# Fitting a minibinder to the methyltransferase domain of Trmt10A

How does a small protein grip a surface where positive charges crowd around oily side chains? Lysines and arginines are comfortable in water, and covering them is costly unless they receive polar partners, while their nonpolar neighbors call for close packing. That is the problem at this site on the SAM-dependent methyltransferase domain of Drosophila melanogaster Trmt10A, a tRNA-methylating enzyme.

Target sequence: KKRQLADGGKSGLSVAIDLDYDDLMQERDIVKCVKQCLRIYTINRRSPQPGNLHFTGIRRNGHIHESFKKNEGWENWHVQYYFDRGHTDIFEHSQLVYLTCESDRVLDKLQPGCTYVIGGLVDHNHFKGLCHSRATSAGLTTARLPLSEHVDMKTRAVLSTYHVFELLTKVAAGQDWTTAILETIPMRKGAK

Starting minibinder, 63 residues: GPKMTLDDFWAKFDAAMDELDARFEKANGTTVSFDFDWEIQEEFLEAEVEIWNRLWAERRASQ

Computed backbone of the complex, before any changes:
Amino acid sequence: KKRQLADGGKSGLSVAIDLDYDDLMQERDIVKCVKQCLRIYTINRRSPQPGNLHFTGIRRNGHIHESFKKNEGWENWHVQYYFDRGHTDIFEHSQLVYLTCESDRVLDKLQPGCTYVIGGLVDHNHFKGLCHSRATSAGLTTARLPLSEHVDMKTRAVLSTYHVFELLTKVAAGQDWTTAILETIPMRKGAK
Amino acid sequence: GPKMTLDDFWAKFDAAMDELDARFEKANGTTVSFDFDWEIQEEFLEAEVEIWNRLWAERRASQ
Repeated sequence: KKRQLADGGKSGLSVAIDLDYDDLMQERDIVKCVKQCLRIYTINRRSPQPGNLHFTGIRRNGHIHESFKKNEGWENWHVQYYFDRGHTDIFEHSQLVYLTCESDRVLDKLQPGCTYVIGGLVDHNHFKGLCHSRATSAGLTTARLPLSEHVDMKTRAVLSTYHVFELLTKVAAGQDWTTAILETIPMRKGAK
Repeated sequence: GPKMTLDDFWAKFDAAMDELDARFEKANGTTVSFDFDWEIQEEFLEAEVEIWNRLWAERRASQ
């Protein structure tokens, strides 16, 4: 049943990690992807205000699924696992916001009832714009984080999936964007 | 030895992660003189996975 399930945990935050990229990653990248999923889970579990976390688009018996199995006890992670079901199969389109740096829409406030989608693709920049392209082709609202609006991004590293998640948890817990960004995103080498 | 409960596991995991977090912050910290790069990210993530798998194996062995 395709109902709105975007009511997060204690913080009200709802996030879906889009893992529907099984065929686009080498085994090494699959392993990295799942390591990032563990990191996202541990950030969430150790957060004072955990969000509602969804791992979506996992191909049953695919490479990502098999990589999860290498982490014994993965079923006990307090996340919702969705096999062969993507975020659009689970949530109403109107409740989804796909986060991508290519969006021309800037996220300024987290909206109640929205589920924010973060692409789970580890690709060494081989598929630039793919997450954005898939989201727009599916008719989804996209947004980018307000990074340059709050800090000088010339001095900051490119974000990984778990950095995006950590920023969302901090903002959902009441931090302003500037503080959250400065606490989460480290400086680039040589920058001041 | 004594059976490790899930609560015991989580307490040990959190303690190990506190130590890892402190090392990561000290090495790559909030100081503006250190860059973040994918190799440091990978090192942290690998250490986290190692902690998880080691402690889960200890719990399993205690059952």

The binder's first helix faces target Thr42, Arg45 and Arg46. Its second runs past target Lys35, Leu38 and Arg39 toward the Glu72 loop, and the loop joining the helices lies near target Pro186.

All structures and outcomes here are computed rather than measured, so every effect on binding is a prediction. Each variant is built from and compared with the incumbent, the best design so far.

## 1. W56H

What happens when binder Trp56, late in the second helix, becomes histidine? The result is a predicted loss. Tryptophan rests against target Glu72, Gly73 and Asn76, whereas histidine reaches only Glu72, and the binder shifts. Reduced coverage may contribute, but the contacts do not establish it as the cause.

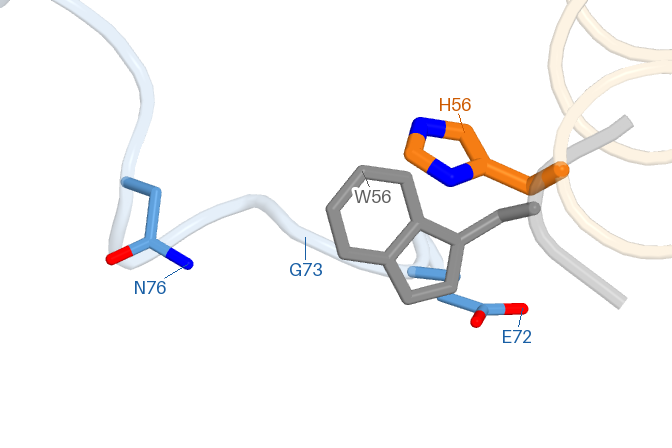
W56H beside target Glu72, Gly73 and Asn76, with the old side chain gray, the new one orange and target residues blue. The close-ups each come from a single predicted structure, whose polar contacts are dashed; the description keeps to bonds found in a majority of the models.

## 2. E48S

Can serine stand in for binder Glu48, midway along the second helix? E48S is predicted to be strongly deleterious. Glutamate forms a salt bridge with target Arg39, hydrogen-bonds to Thr42 and packs against Leu38. With serine, no reliable bound arrangement emerges, so there are no new contacts to inspect. It presumably lacks the reach and charge for this job.

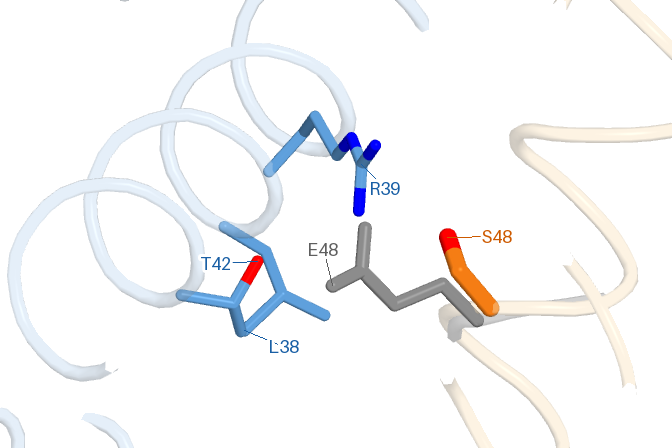
E48S with target Leu38, Arg39 and Thr42.

## 3. F13Y, F44Y and E48M

What if F13Y in the first helix accompanies F44Y and E48M in the second? This variant is a poorer predicted binder. Binder Tyr13 and Tyr44 keep their packing and add hydrogen bonds to target Thr42 and Arg39, respectively. Met48 still lies against target Leu38 and Arg39 but gives up glutamate's polar bonds, and the binder moves. The missing carboxylate is a plausible cause, though the substitutions are not separated.

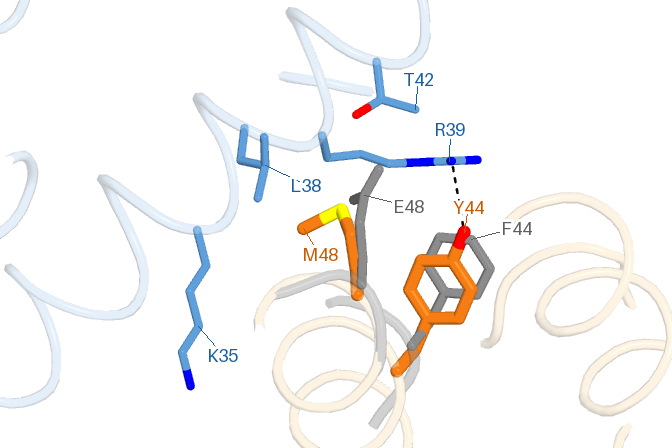
E48M and F44Y with target Lys35, Leu38, Arg39 and Thr42.

## 4. W56Q

How does glutamine fare at binder position 56? W56Q is predicted to be neutral, and Trp56 stays. Like histidine, glutamine touches only target Glu72, so coverage alone cannot explain their different outcomes. New contacts elsewhere, including a salt bridge from binder Asp7 to target Lys2, may compensate.

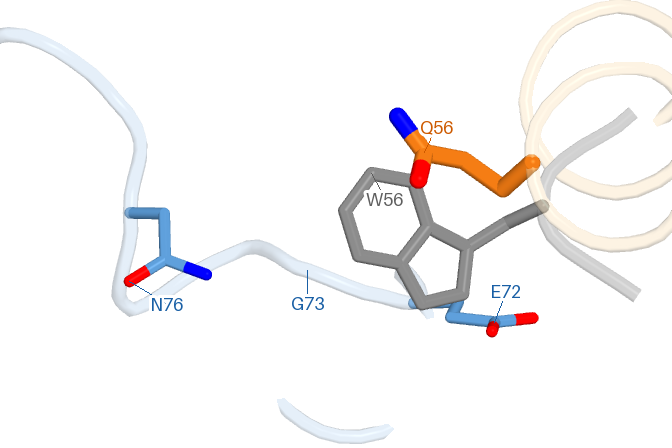
W56Q with target Glu72, Gly73 and Asn76.

## 5. F34A

What comes of trimming Phe34, in the binder's loop, to alanine? A slight predicted gain follows, and F34A is carried forward. Phenylalanine only grazes target Met187, and alanine only grazes Ile185. The ring appears dispensable, but the contacts do not explain the improvement.

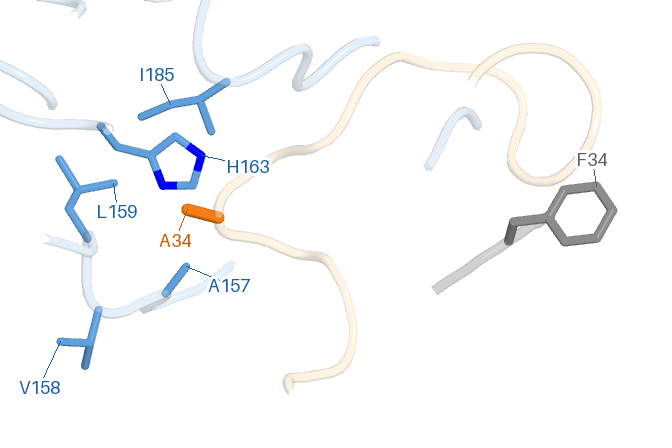
F34A near target His163 and Ile185, with the old binder laid onto the new pose.

## 6. E46W

Would tryptophan suit the place of Glu46 in the binder's second helix? By the model, E46W is less likely to bind. A salt bridge with target Lys35 gives way to packing against Val31 and Lys35. Although the binder's loop gains hydrogen bonds elsewhere, this lysine seems better served by an opposite charge than by a large ring.

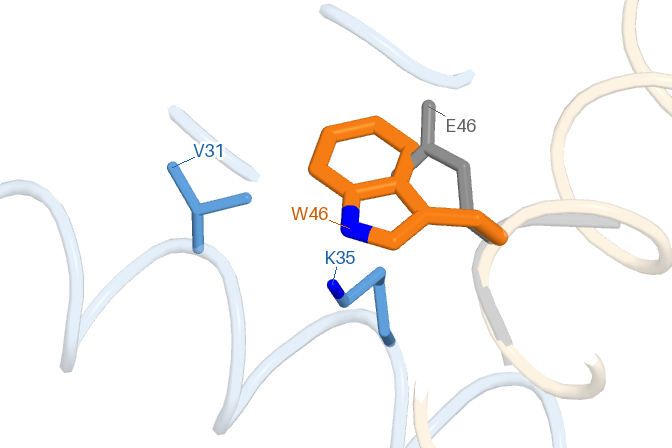
E46W with target Val31 and Lys35.

## 7. V32K

What does a positive charge do at Val32 in the binder's loop? V32K makes no clear predicted difference, and the incumbent stands. Valine merely brushes the target, while lysine pairs with target Glu166 and lies against Thr184 and Pro186. However, the binder shifts, and its Gln41 and Leu45 lose their interactions with target Tyr162, perhaps cancelling the benefit.

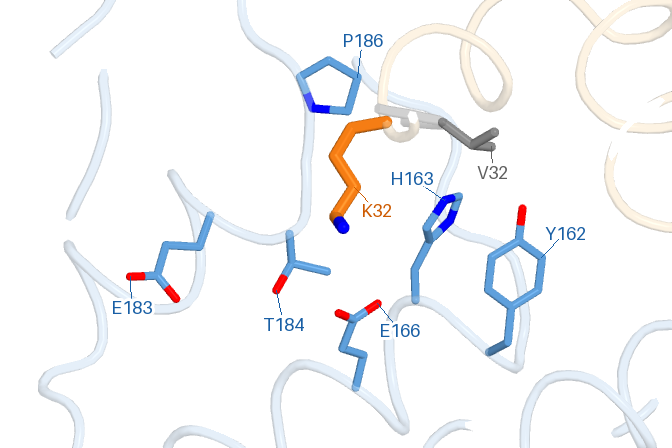
V32K with target Tyr162, Glu166, Thr184 and Pro186.

## 8. F36P

And if Phe36, in the same loop, becomes proline? The predicted gain is large, and F36P enters the incumbent. In the preceding design, phenylalanine has no persistent target contact, and proline itself only skims target Pro186, Met187 and Lys189.

Nearby, however, binder Ser33 gains a hydrogen bond to target Glu166, and binder Gln41 to target His163. Proline's ring restricts backbone rotation, so it may favor a loop shape that presents these neighbors well.

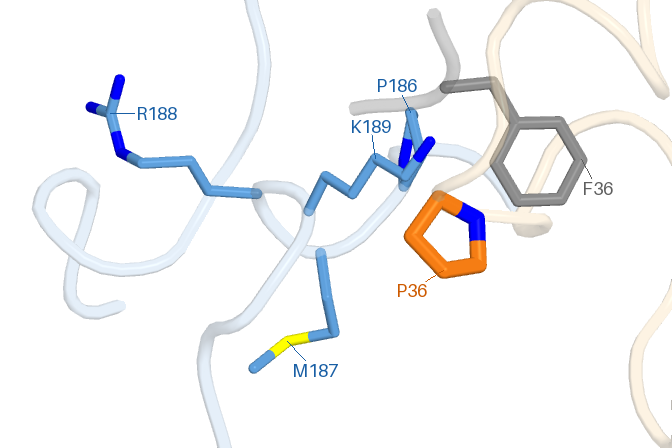
F36P with target Pro186, Met187, Arg188 and Lys189.

## 9. W52L

Can leucine do the work of Trp52 in the binder's second helix? W52L is predicted to be deleterious. Tryptophan contacts target Gly73 and Trp77 and hydrogen-bonds to the Glu72 backbone. Leucine packs against target Leu38 and Trp77, but its side chain cannot donate that bond. Although binder Trp56 takes the bond over, position 52 appears to favor an aromatic ring with its own donor.

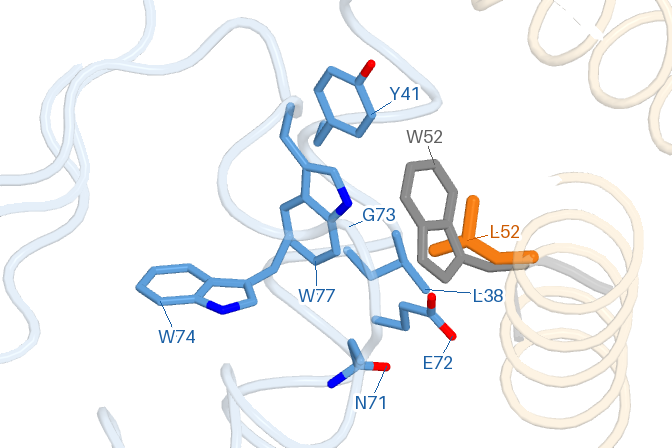
W52L with target Leu38, Glu72, Gly73 and Trp77.

## 10. P36L

How does leucine compare with the binder's Pro36? P36L is a far poorer predicted binder. Leucine finds no lasting contact, the binder repositions, and its Ser33 loses hydrogen bonds to target His163 and Glu166. With both phenylalanine and leucine well behind proline, backbone shape probably matters more here than hydrophobic bulk.

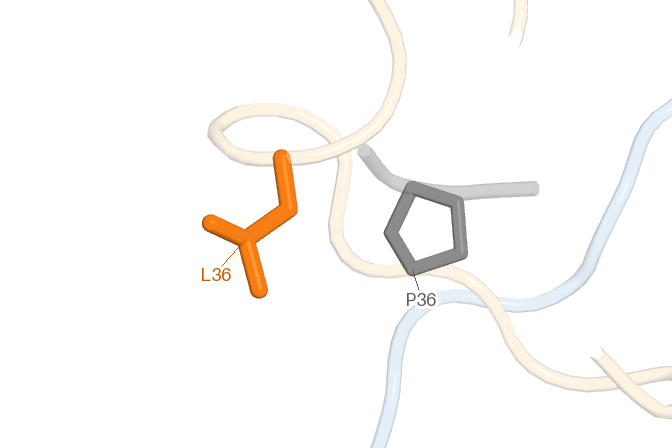
P36L, with the old binder laid onto the new pose and no target residue close enough to draw.

## 11. W56N

What about asparagine in place of binder Trp56? This brings a slight predicted loss. Asparagine touches target Glu72 and hydrogen-bonds to its backbone, but leaves Gly73 and Asn76. Histidine, glutamine and asparagine all cover less than tryptophan, yet their outcomes differ and do not track their size.

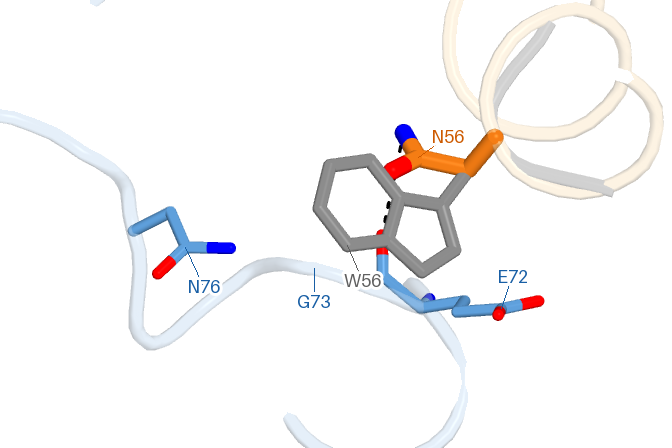
W56N with target Glu72, Gly73 and Asn76.

## 12. W10S

What follows when Trp10, in the binder's first helix, shrinks to serine? The substitution is predicted to be neutral and is not kept. Packing against target Tyr41, Arg45 and Asn76 is exchanged for a hydrogen bond to Arg45. Binder Phe13 also settles against that arginine, and binder Asp14 pairs with target Arg46, which may make up for the ring.

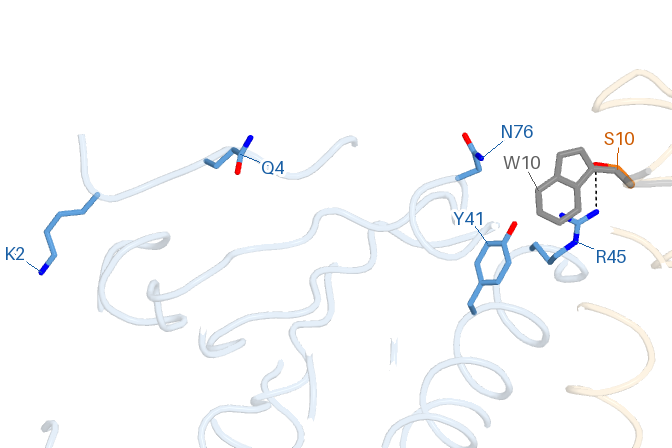
W10S with target Tyr41, Arg45 and Asn76.

## 13. F44Y, E46D and W52Y

How do F44Y, E46D and W52Y behave together on the second helix? The variant is a better predicted binder and becomes the incumbent. Tyr44 adds a hydrogen bond to target Arg39, and Asp46 preserves the salt bridge with target Lys35. Tyr52 nestles among target Leu38, Asn71, Glu72 and Trp77, keeping the hydrogen bond to the Glu72 backbone and adding another to Trp77.

Each substitution conserves its position's chemistry, and the tyrosine hydroxyls plausibly improve the fit, but none can be credited alone.

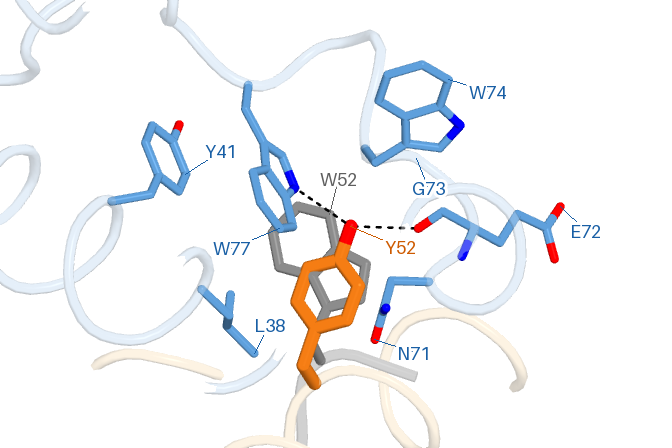
W52Y with target Leu38, Asn71, Glu72 and Trp77.

## 14. Q41N, L45D and N53Q

What of Q41N, L45D and N53Q, along the same helix? Together they give a predicted loss. Asn41 lacks glutamine's hydrogen bonds to target Tyr162 and His163. Asp45 trades leucine's packing against target Arg39 and Tyr162 for a salt bridge with Arg39, while Gln53 gains hydrogen bonds to target Asn71 and the Lys70 backbone. The added polar bonds may fail to repay the contact lost around Tyr162.

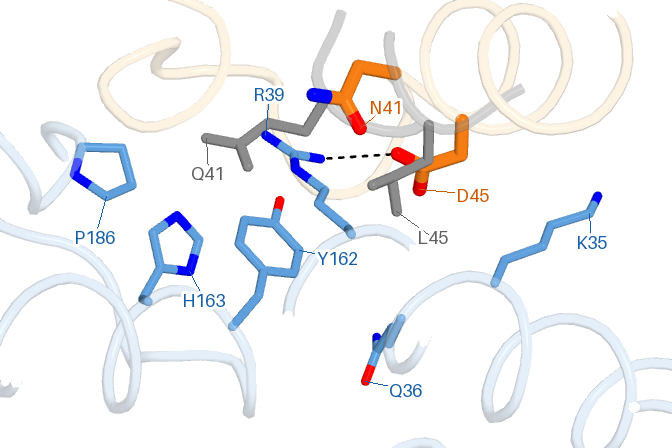
L45D and Q41N with target Arg39, Tyr162 and His163.

## 15. Q41N

What does Q41N do by itself? This variant is also less likely to bind, by the model, so Q41N could account for some of the previous loss. Shorter by a methylene, asparagine here bonds to target Tyr162 but not His163. Binder Thr31 and Ser33 lose hydrogen bonds as well, suggesting that glutamine's reach helps seat the neighboring loop.

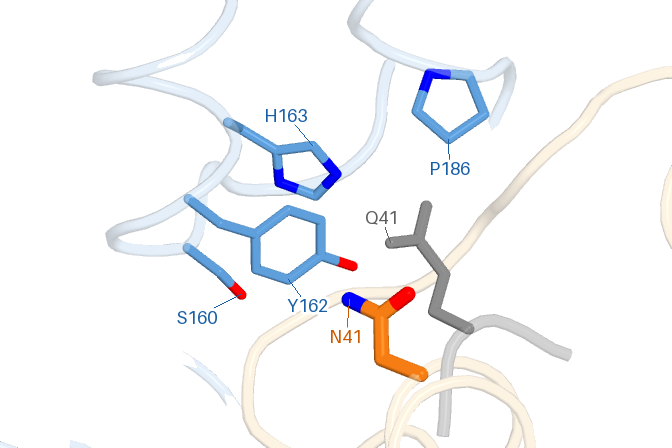
Q41N with target Ser160, Tyr162, His163 and Pro186.

## 16. F13S, S33R and E42W

What happens with F13S in the first helix, S33R in the loop and E42W in the second helix? The combination is predicted to be deleterious. Ser13 loses the packing against target Thr42, and Trp42 replaces a salt bridge to target Lys32 with packing alone. Arg33 gives up hydrogen bonds to target His163 and Glu166, bonds to Thr155 instead, and approaches the like-charged Arg188. The binder shifts, and any of these changes could contribute.

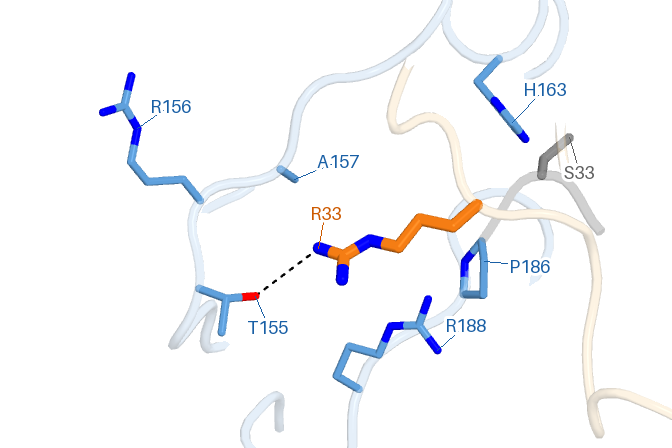
S33R near target Thr155, His163, Pro186 and Arg188, with the old binder laid onto the new pose.

## 17. D35I

Does it matter if Asp35, in the binder's loop, becomes isoleucine? D35I is predicted to be slightly beneficial and is retained. Either side chain makes only glancing contact with target Pro186. Binder Asn53 gains a hydrogen bond to target Asn71, while binder Gln41 loses its bond to target His163, which therefore seems dispensable. These contacts offer no clear reason for the gain.

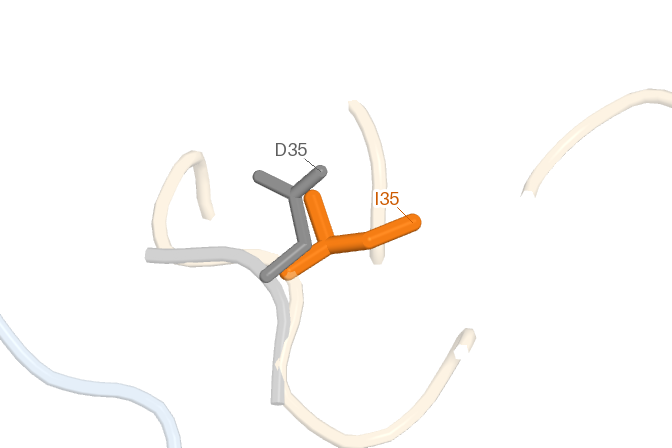
D35I, with no target residue close enough to draw.

## What this target asks of a binder

The best design overall carries F34A, D35I, F36P, F44Y, E46D and W52Y. It is a far better predicted binder than the start, with a confidently modeled interface.

Final sequence: GPKMTLDDFWAKFDAAMDELDARFEKANGTTVSAIPDWEIQEEYLDAEVEIYNRLWAERRASQ

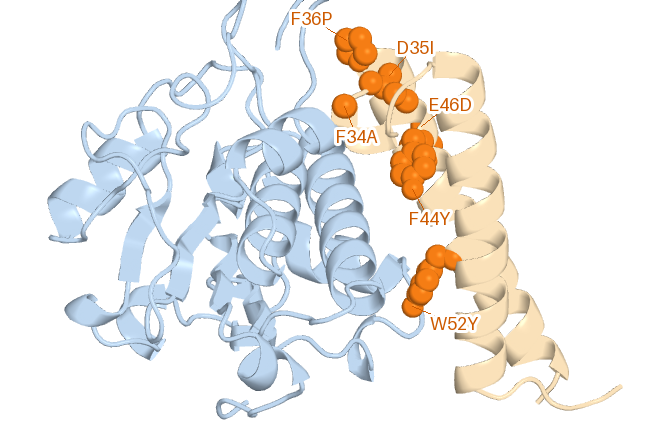
The final complex, with the target pale blue, the binder pale orange and side chains that differ from the start as orange spheres.

The predictions favor acids facing the target's basic helix. The evidence is strongest for binder Glu48 against target Arg39, followed by an acid at position 46 against target Lys35. Binder Glu42 pairs with target Lys32, and binder Asp14, Asp18 and Asp21 with target Arg46, though none of these is tested alone.

Among those charges, binder Phe13, Tyr44, Leu45 and Val49 supply packing. Position 52 favors an aromatic side chain that can hydrogen-bond to the target's Glu72 backbone, and position 41 favors glutamine beside target Tyr162. Binder Trp10 tolerates serine and Trp56 tolerates glutamine, although histidine and asparagine do less well at 56.

In the binder's loop, the predictions strongly favor Pro36, probably because it helps Ser33 meet target His163 and Glu166, and mildly favor Ala34 and Ile35. They argue against removing the acids at 46 and 48, shortening Gln41, putting leucine at 52, or exchanging the loop's proline for a bulky hydrophobic residue.